# Minibinder variants against a Sphingomonadaceae response regulatory domain

The target was a response regulatory domain-containing protein from Sphingomonadaceae.

Target sequence: MLVIEDDIDCAEELAELLESYDMTVRVAHDLSSARARAAEQEFDVALVDLALGQENGLEVAQEWHREGRFVVLLTGSSPGEVDMAGFTGAPPPVMRKPVDVRELRSLIAPD

Starting binder sequence: HALRRALRRTQYQLRDNARRQRRYQDVMHRKMRYWRRRDPEYGRELRRVYRLATRQFDSVDDRLSRQERRLERLLD

Modelled complex:
Amino acid sequence: MLVIEDDIDCAEELAELLESYDMTVRVAHDLSSARARAAEQEFDVALVDLALGQENGLEVAQEWHREGRFVVLLTGSSPGEVDMAGFTGAPPPVMRKPVDVRELRSLIAPD
Amino acid sequence: HALRRALRRTQYQLRDNARRQRRYQDVMHRKMRYWRRRDPEYGRELRRVYRLATRQFDSVDDRLSRQERRLERLLD
Repeated sequence: MLVIEDDIDCAEELAELLESYDMTVRVAHDLSSARARAAEQEFDVALVDLALGQENGLEVAQEWHREGRFVVLLTGSSPGEVDMAGFTGAPPPVMRKPVDVRELRSLIAPD
Repeated sequence: HALRRALRRTQYQLRDNARRQRRYQDVMHRKMRYWRRRDPEYGRELRRVYRLATRQFDSVDDRLSRQERRLERLLD
């Protein structure tokens, strides 16, 4: 799993929690490092915070989704306010912060 | 016009985030109290989850507060 979150403390805490549920987690704090991490190693899912400081995570999420990669969007606001028009095909799932790990696990490994 | 709508939307989001955090705290404090002695491993998990959620609520509040101040300056 690749986690893109600009708040270092949030990212590290989320990574530690996910690892306690036996997930392998890599972290990126901006779009530049997120792209670098994705180029270095494949990921089964990316958890993308849409607000990355002054950057917009939506662009990289749309790009990866278009490439057939599995992304999950994180938002601090209502999920209905997320602009989904730029996604092709079935839209990616959207989770509102704070992250519910049980909900996340069910999205990643559906029965 | 657009700026005033954006400001009102931001102010609503700040109040909504605070309301959500209070509800979350009430629920989680009751859970942490109940499980602390009954299942200490689960109690530790609940505290980790609570710590993460607190950081995320605070991060959202900080971002929205900065946005509100920016919008207020643009309207002045």

All structures and binding outcomes described here were computed, and none was measured in an assay.

## The helices and the target's acidic surface

Mutating the starting binder by R55K and D62R was predicted to make it bind much more strongly. Both positions lay on helix 2. R55 had formed a salt bridge with target D9, whereas K55 packed and paired with both D9 and E13. D62 had made no steady contact, but R62 bridged to target D7, which also gained a hydrogen bond from binder S59. Swapping an acid for a base probably suited this acidic surface, although neither mutation was tried alone. This variant became the parent.

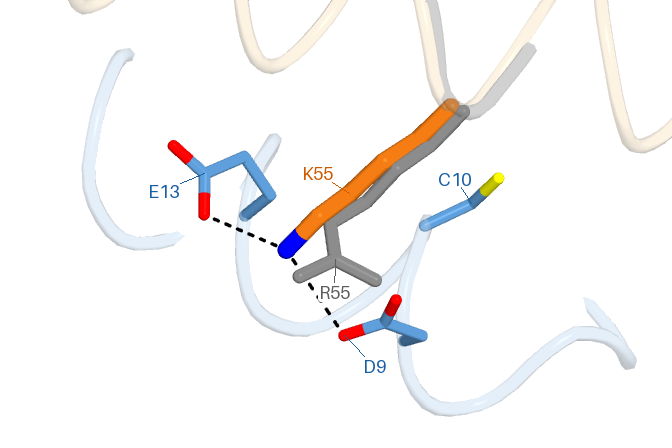
R55K near target D9, C10 and E13, with the old side chain in gray, the new one in orange and target residues in blue. Dashes in these pictures mark polar contacts in a single prediction; a bond that most other predictions lack is treated as absent in the text.

The combined R20D, Q56G and R63I change seemed to hurt predicted binding severely. No reliable pose emerged. In the parent, R20 had hydrogen-bonded to the backbone of target K97, Q56 had packed on target K97 and P98 and bonded to the V99 backbone, and R63 had rested on target A51. Glycine removed a side chain and tends to destabilize helices, but the loss could not be assigned to any one mutation.

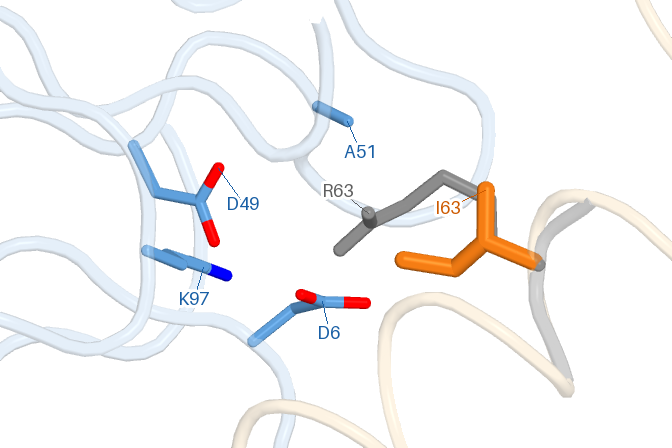
R63I, with the variant laid onto the earlier pose, near target D6, D49, A51 and K97.

Once Y24R and R48W were made, the binder was expected to grip the target far more loosely than the parent. W48 packed on target E16, L17 and S20 and hydrogen-bonded to E13, where R48 had only grazed the surface. However, R24 lost the tyrosine's packing on target P98, and binder Q56 slipped off target K97. These losses may have outweighed the new contacts, or tryptophan may have been too bulky.

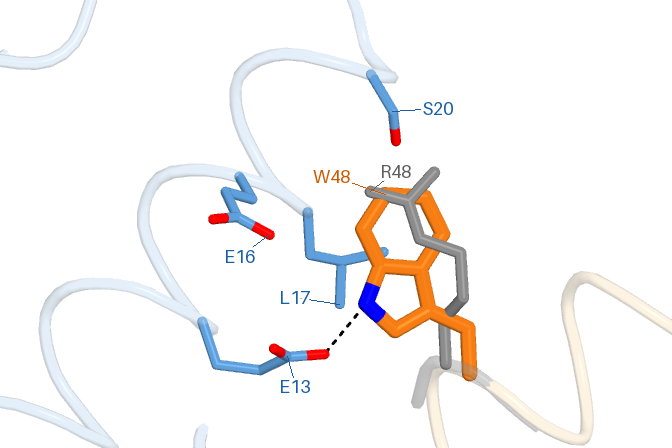
R48W beside target E13, E16, L17 and S20.

For K55R with R63E, the predicted outcome was a loss of affinity. R55 kept the salt bridge to target D9 but not that to E13. E63 paired with target K97, which the arginine had faced with a like charge, but now sat near the acidic target residues D6 and D49. Repulsion there plausibly outweighed the new pairing, and the bond from binder S59 to target D7 also disappeared.

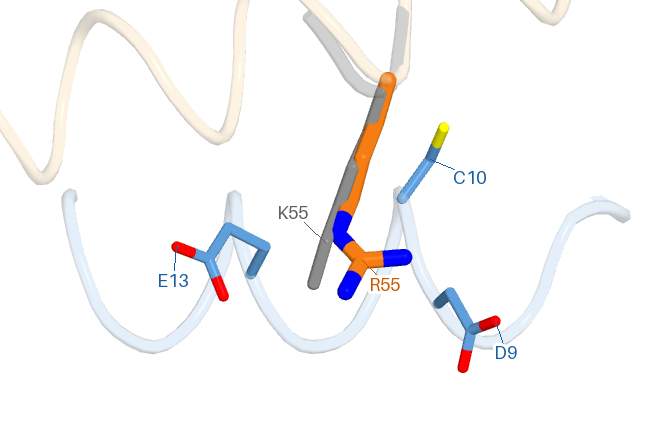
K55R beside target D9, C10 and E13.

With S59K, modelled binding held at about the parent's level. Serine had hydrogen-bonded to target D7, while the longer lysine reached salt bridges with target E5, D6 and D49 and a bond to the A51 backbone. It also approached the positive target K97, and binder K55 and V60 lost their bridge to target E13 and packing on G76, respectively. Gains and costs apparently cancelled, and S59 was retained.

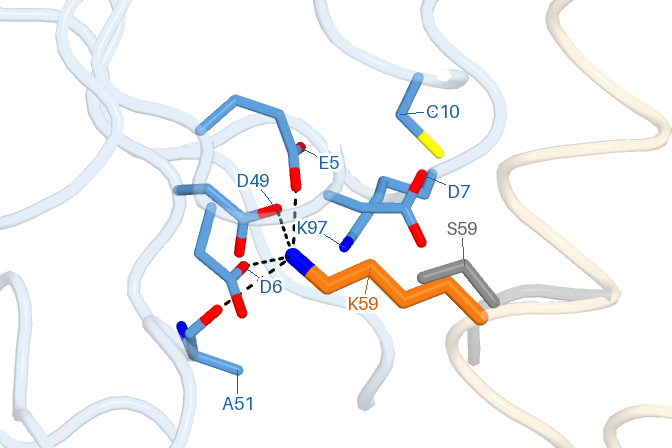
S59K among target E5, D6, D7, C10, D49, A51 and K97.

## Target residues 96 to 99 and the flanking surface

Adding R20Y and Y24V to the parent was predicted to weaken binding. Y20 still packed on target R96 and removed a like-charge pairing, but gave up the hydrogen bond to the K97 backbone. The smaller V24 made no steady contact in place of the ring's packing on target P98. Relieving the repulsion apparently did not repay these losses on helix 1.

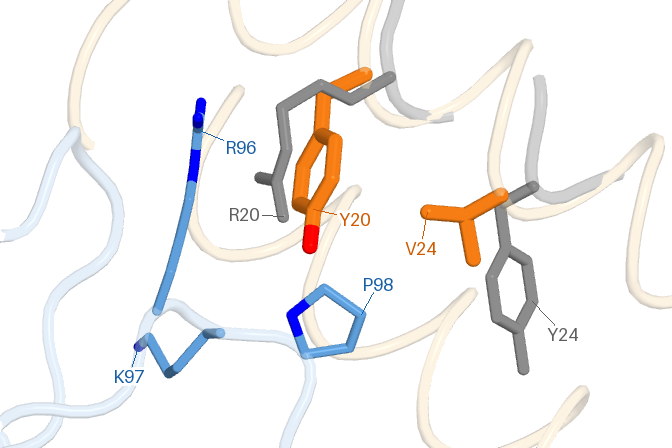
R20Y and Y24V near target R96, K97 and P98.

When edited by K55R and V60I, the binder was expected to bind about as strongly as the parent. This time R55 kept the salt bridges to both target D9 and E13, suggesting that either basic residue could serve. The larger I60 extended the valine's packing from target G76 to K97 without an evident net benefit. The parent was kept.

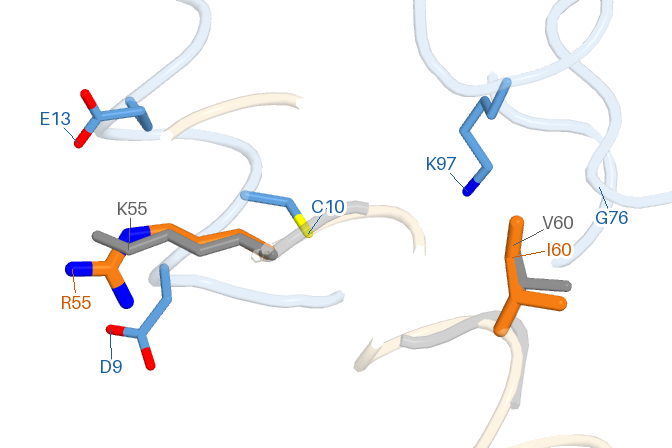
K55R and V60I with target D9, C10, E13, G76 and K97.

The Y24V and Q56Y pair appeared to damage predicted binding badly. The complex could not be modelled with confidence. Both original binder residues had packed on target P98, and Q56 had also bonded to the V99 backbone. A pose had survived the earlier variant containing Y24V, so the rigid, bulky tyrosine at position 56 was the likelier cause of its disappearance.

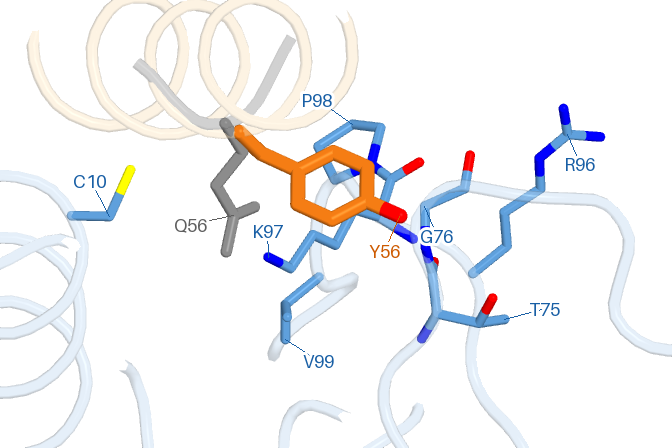
Q56Y, with the variant laid onto the earlier pose, near target C10, T75, G76 and R96 to V99.

After R51Q, the modelled grip on the target was far looser than the parent's. R51 had packed against target E13 and formed a salt bridge with it, whereas the shorter, neutral glutamine hardly reached it. Binder K55 also lost its packing on target D9, and Q56 its packing on target K97. As a lone mutation, this suggested that a long, positive side chain at position 51 helped to seat helix 2.

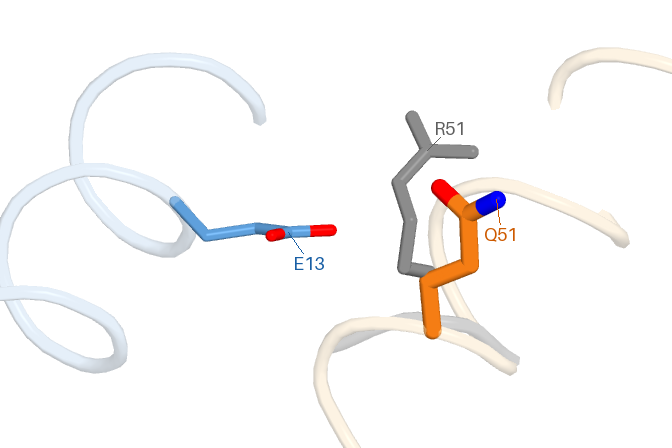
R51Q beside target E13.

For R9H, R48M and V60I together, the predicted outcome was a gain of affinity. H9 hydrogen-bonded to target E81, where arginine had made no steady contact. M48 settled on target E16, L17 and S20, its flexible, nonpolar chain plausibly suiting the leucine, and I60 again packed on target G76 and K97. Binder R51 gained a salt bridge to target E16, while K55 lost its bridge to E13. The individual contributions were not resolved, and all three mutations passed into the new parent.

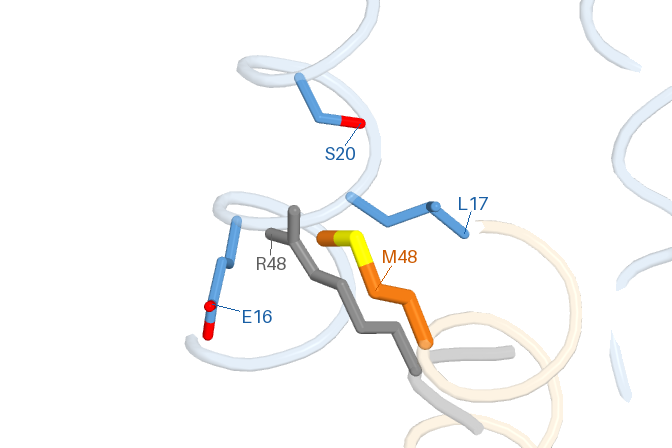
R48M beside target E16, L17 and S20.

With Y42K and Q56T, modelled binding worsened. Position 42 made no steady contact as either residue. Q56 had packed on target C10, K97 and P98 and bonded to the V99 backbone, but the binder now adopted a different pose, with T56 on target P93. The short, branched threonine may have been unable to hold the original site.

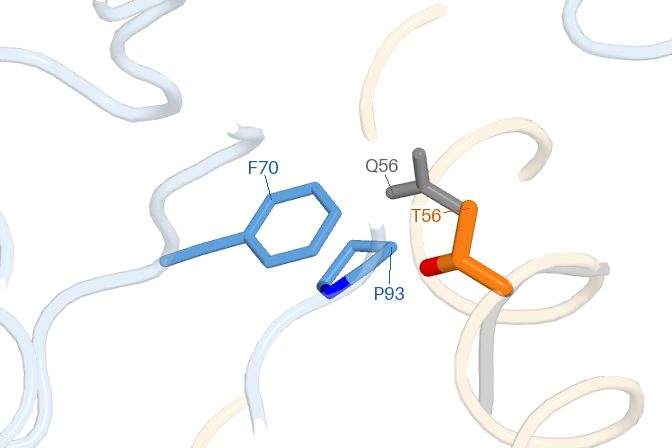
Q56T, with the old binder laid onto the new pose, near target F70 and P93.

Introducing V49Y, R51L and Q56M was predicted to make binding much weaker. Y49 kept the valine's packing on target L17 and V101, and added packing on R102 and a hydrogen bond to Y21. However, L51 could not form salt bridges with target E13 and E16, and M56 filled the glutamine's site without its backbone bond. Binder H9 and Q13 also lost their bonds to target E81, and Y24 left target P98. Extra packing seemingly failed to replace the polar contacts.

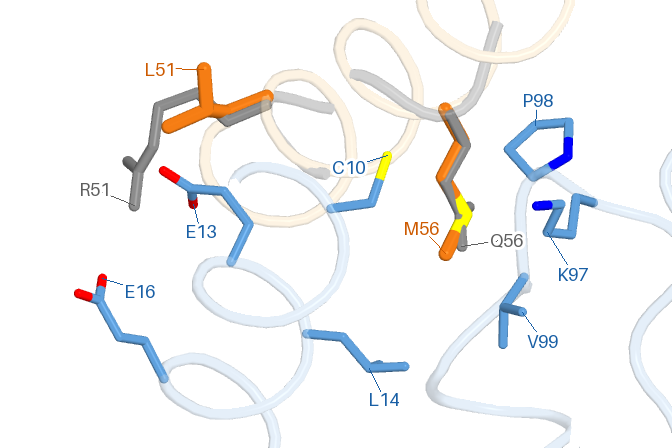
Q56M and R51L with target C10, E13, L14, E16, K97, P98 and V99.

## The middle and C-terminal end of helix 2

A variant carrying R20N, K55D and R62E was expected to bind far less strongly than the parent. N20 only brushed target R96 and lacked the bond to the K97 backbone. D55 placed a negative charge beside target E13, and E62 turned the salt bridge with target D7 into a like-charge pairing. Repulsion from the acidic surface was a likely contributor.

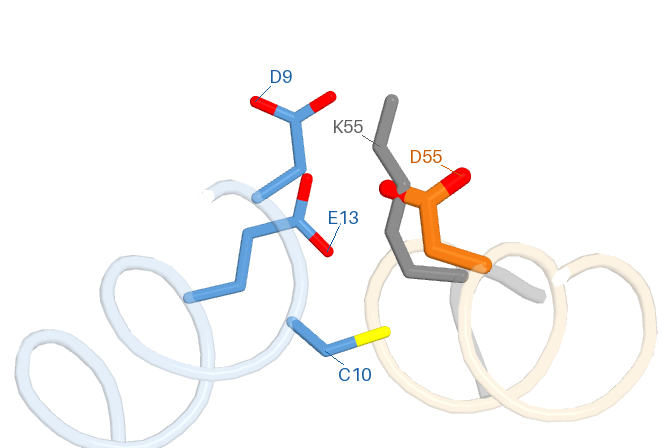
K55D beside target D9, C10 and E13.

The L52Y change seemed to help predicted binding. Leucine had packed on target E13 and L14. Tyrosine kept those contacts, extended to target L17, P98 and V99, and hydrogen-bonded to the V99 backbone. Binder Q56 lost its own bond to that backbone, and Y24 its packing on target P98. The ring probably filled the space between the target's helix and loop more completely while supplying a polar anchor. This variant became the parent.

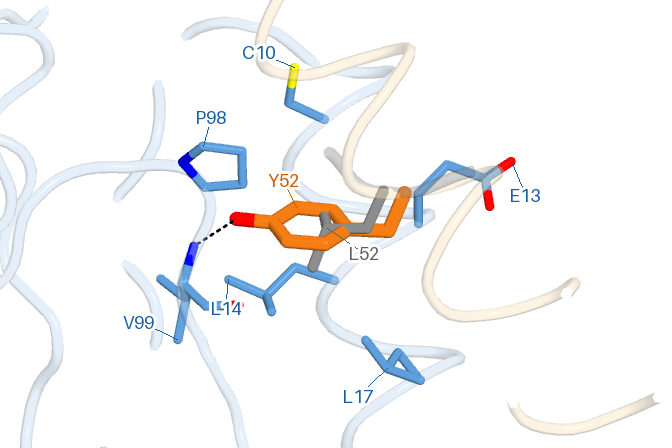
L52Y among target C10, E13, L14, L17, P98 and V99.

Once Y52F and R62I were made, the predicted grip was much looser than the parent's. Lacking the hydroxyl, F52 lost the bond to the target V99 backbone, along with packing on P98, although binder Q56 recovered its bond to V99. I62 made no steady contact in place of the salt bridge to target D7. Either loss could have mattered, and the variant did not separate them.

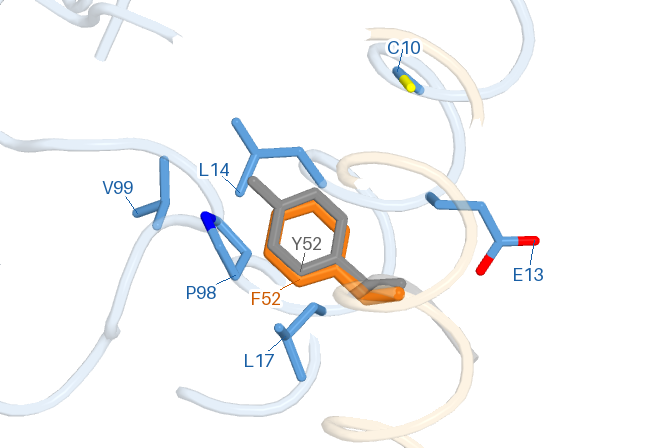
Y52F among target C10, E13, L14, L17, P98 and V99.

For I60S with R63H, the computed outcome was reduced affinity. The small, polar S60 gave up packing on target G76 and K97. In this parent, R63 had bridged to target D6 and both packed on and bonded to A51, whereas H63 lay only loosely against target A51 and G53. Both replacements were probably too short, and a new salt bridge from binder E45 to target R102 did not compensate.

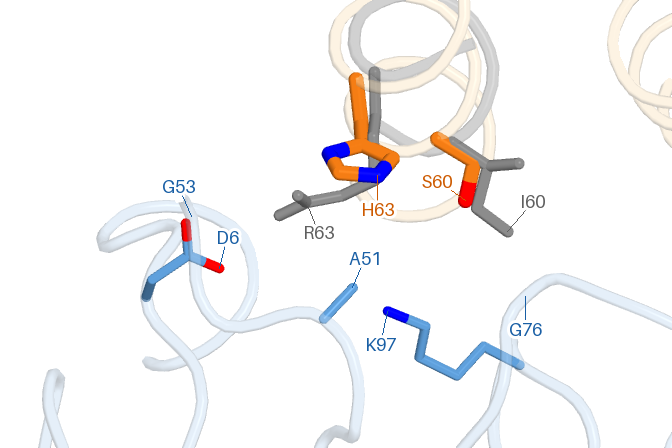
R63H and I60S with target D6, A51, G53, G76 and K97.

With Q21R, Y52L and Q56I, predicted binding deteriorated sharply. No dependable pose was found. Binder Q21 had made no steady contact, while Y52L undid the preceding gain and Q56I put a β-branched residue at the site against target C10, K97 and P98. Since earlier parents had tolerated L52, the reversion alone seemed insufficient to explain the result. Together, the mutations at 52 and 56 removed both side chains that had bonded to the target V99 backbone.

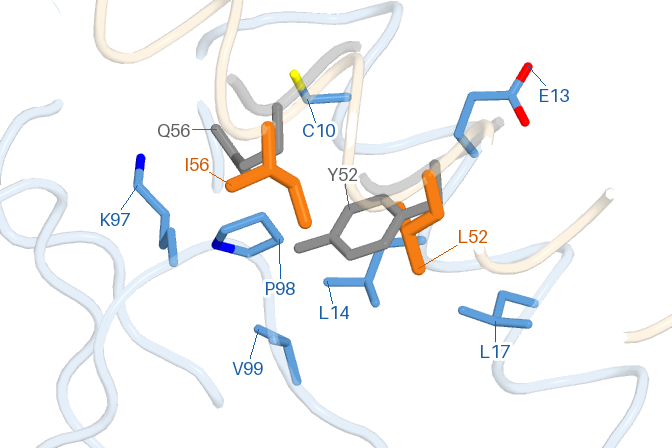
Y52L and Q56I, with the variant laid onto the earlier pose, near target C10, E13, L14, L17, K97, P98 and V99.

Adding Q13S, D16E and Q56L was expected to weaken binding greatly. Again, no pose could be trusted. Binder Q13 had only skimmed target S77 and E81, and D16E preserved the charge that paired with target R96 while lengthening the side chain. The loss of Q56 was a plausible cause, given the other variants at that position, but it was not isolated.

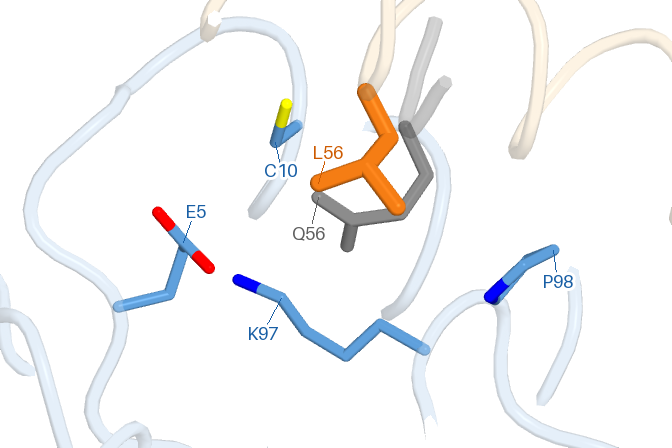
Q56L near target E5, C10, K97 and P98.

## The interface as a whole

The best design was the L52Y variant, which differed from the start by R9H, R48M, L52Y, R55K, V60I and D62R. Its interface was modelled with confidence, and it was predicted to bind far better than the starting binder.

Final binder sequence: HALRRALRHTQYQLRDNARRQRRYQDVMHRKMRYWRRRDPEYGRELRMVYRYATKQFDSIDRRLSRQERRLERLLD

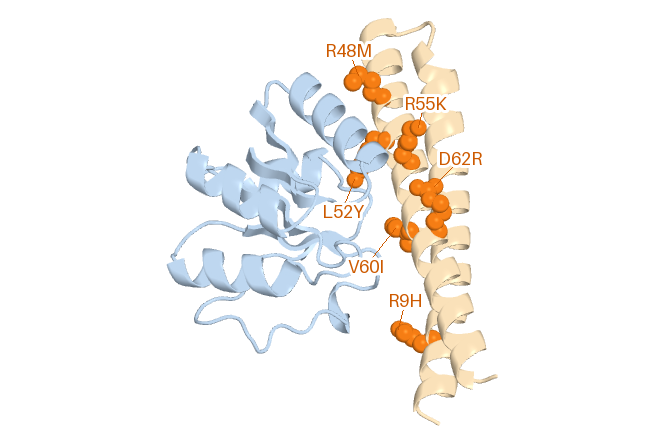
The final complex, with the target in pale blue, the binder in pale orange and side chains that differ from the start as orange spheres.

The predictions favored positive side chains on helix 2 facing the target's acids: arginine at binder position 51 for target E13 and E16, lysine or arginine at 55 near target D9 and E13, and arginines at 62 and 63 for target D7 and D6. Variants with acids at 55, 62 or 63, or neutral residues at 51, fared worse, while an extra positive charge at 59 brought no benefit.

At the center, the predictions favored tyrosine at binder position 52, packing between target L14, L17 and P98 and bonding to the V99 backbone, with glutamine beside it at 56. Every variant replacing Q56 fared worse, whether the substitute was small, branched, aliphatic or aromatic, although each also carried other mutations. The clearest single-mutation evidence was for R51 and Y52.

With less certainty, the predictions favored nonpolar packing by binder M48 on target L17 and by I60 on target G76 and K97. On helix 1, they supported H9 for target E81, D16 for target R96 and R20 for the target K97 backbone, and gave no reason to replace Y24. Trading salt bridges or backbone hydrogen bonds for bulk alone was consistently disfavored.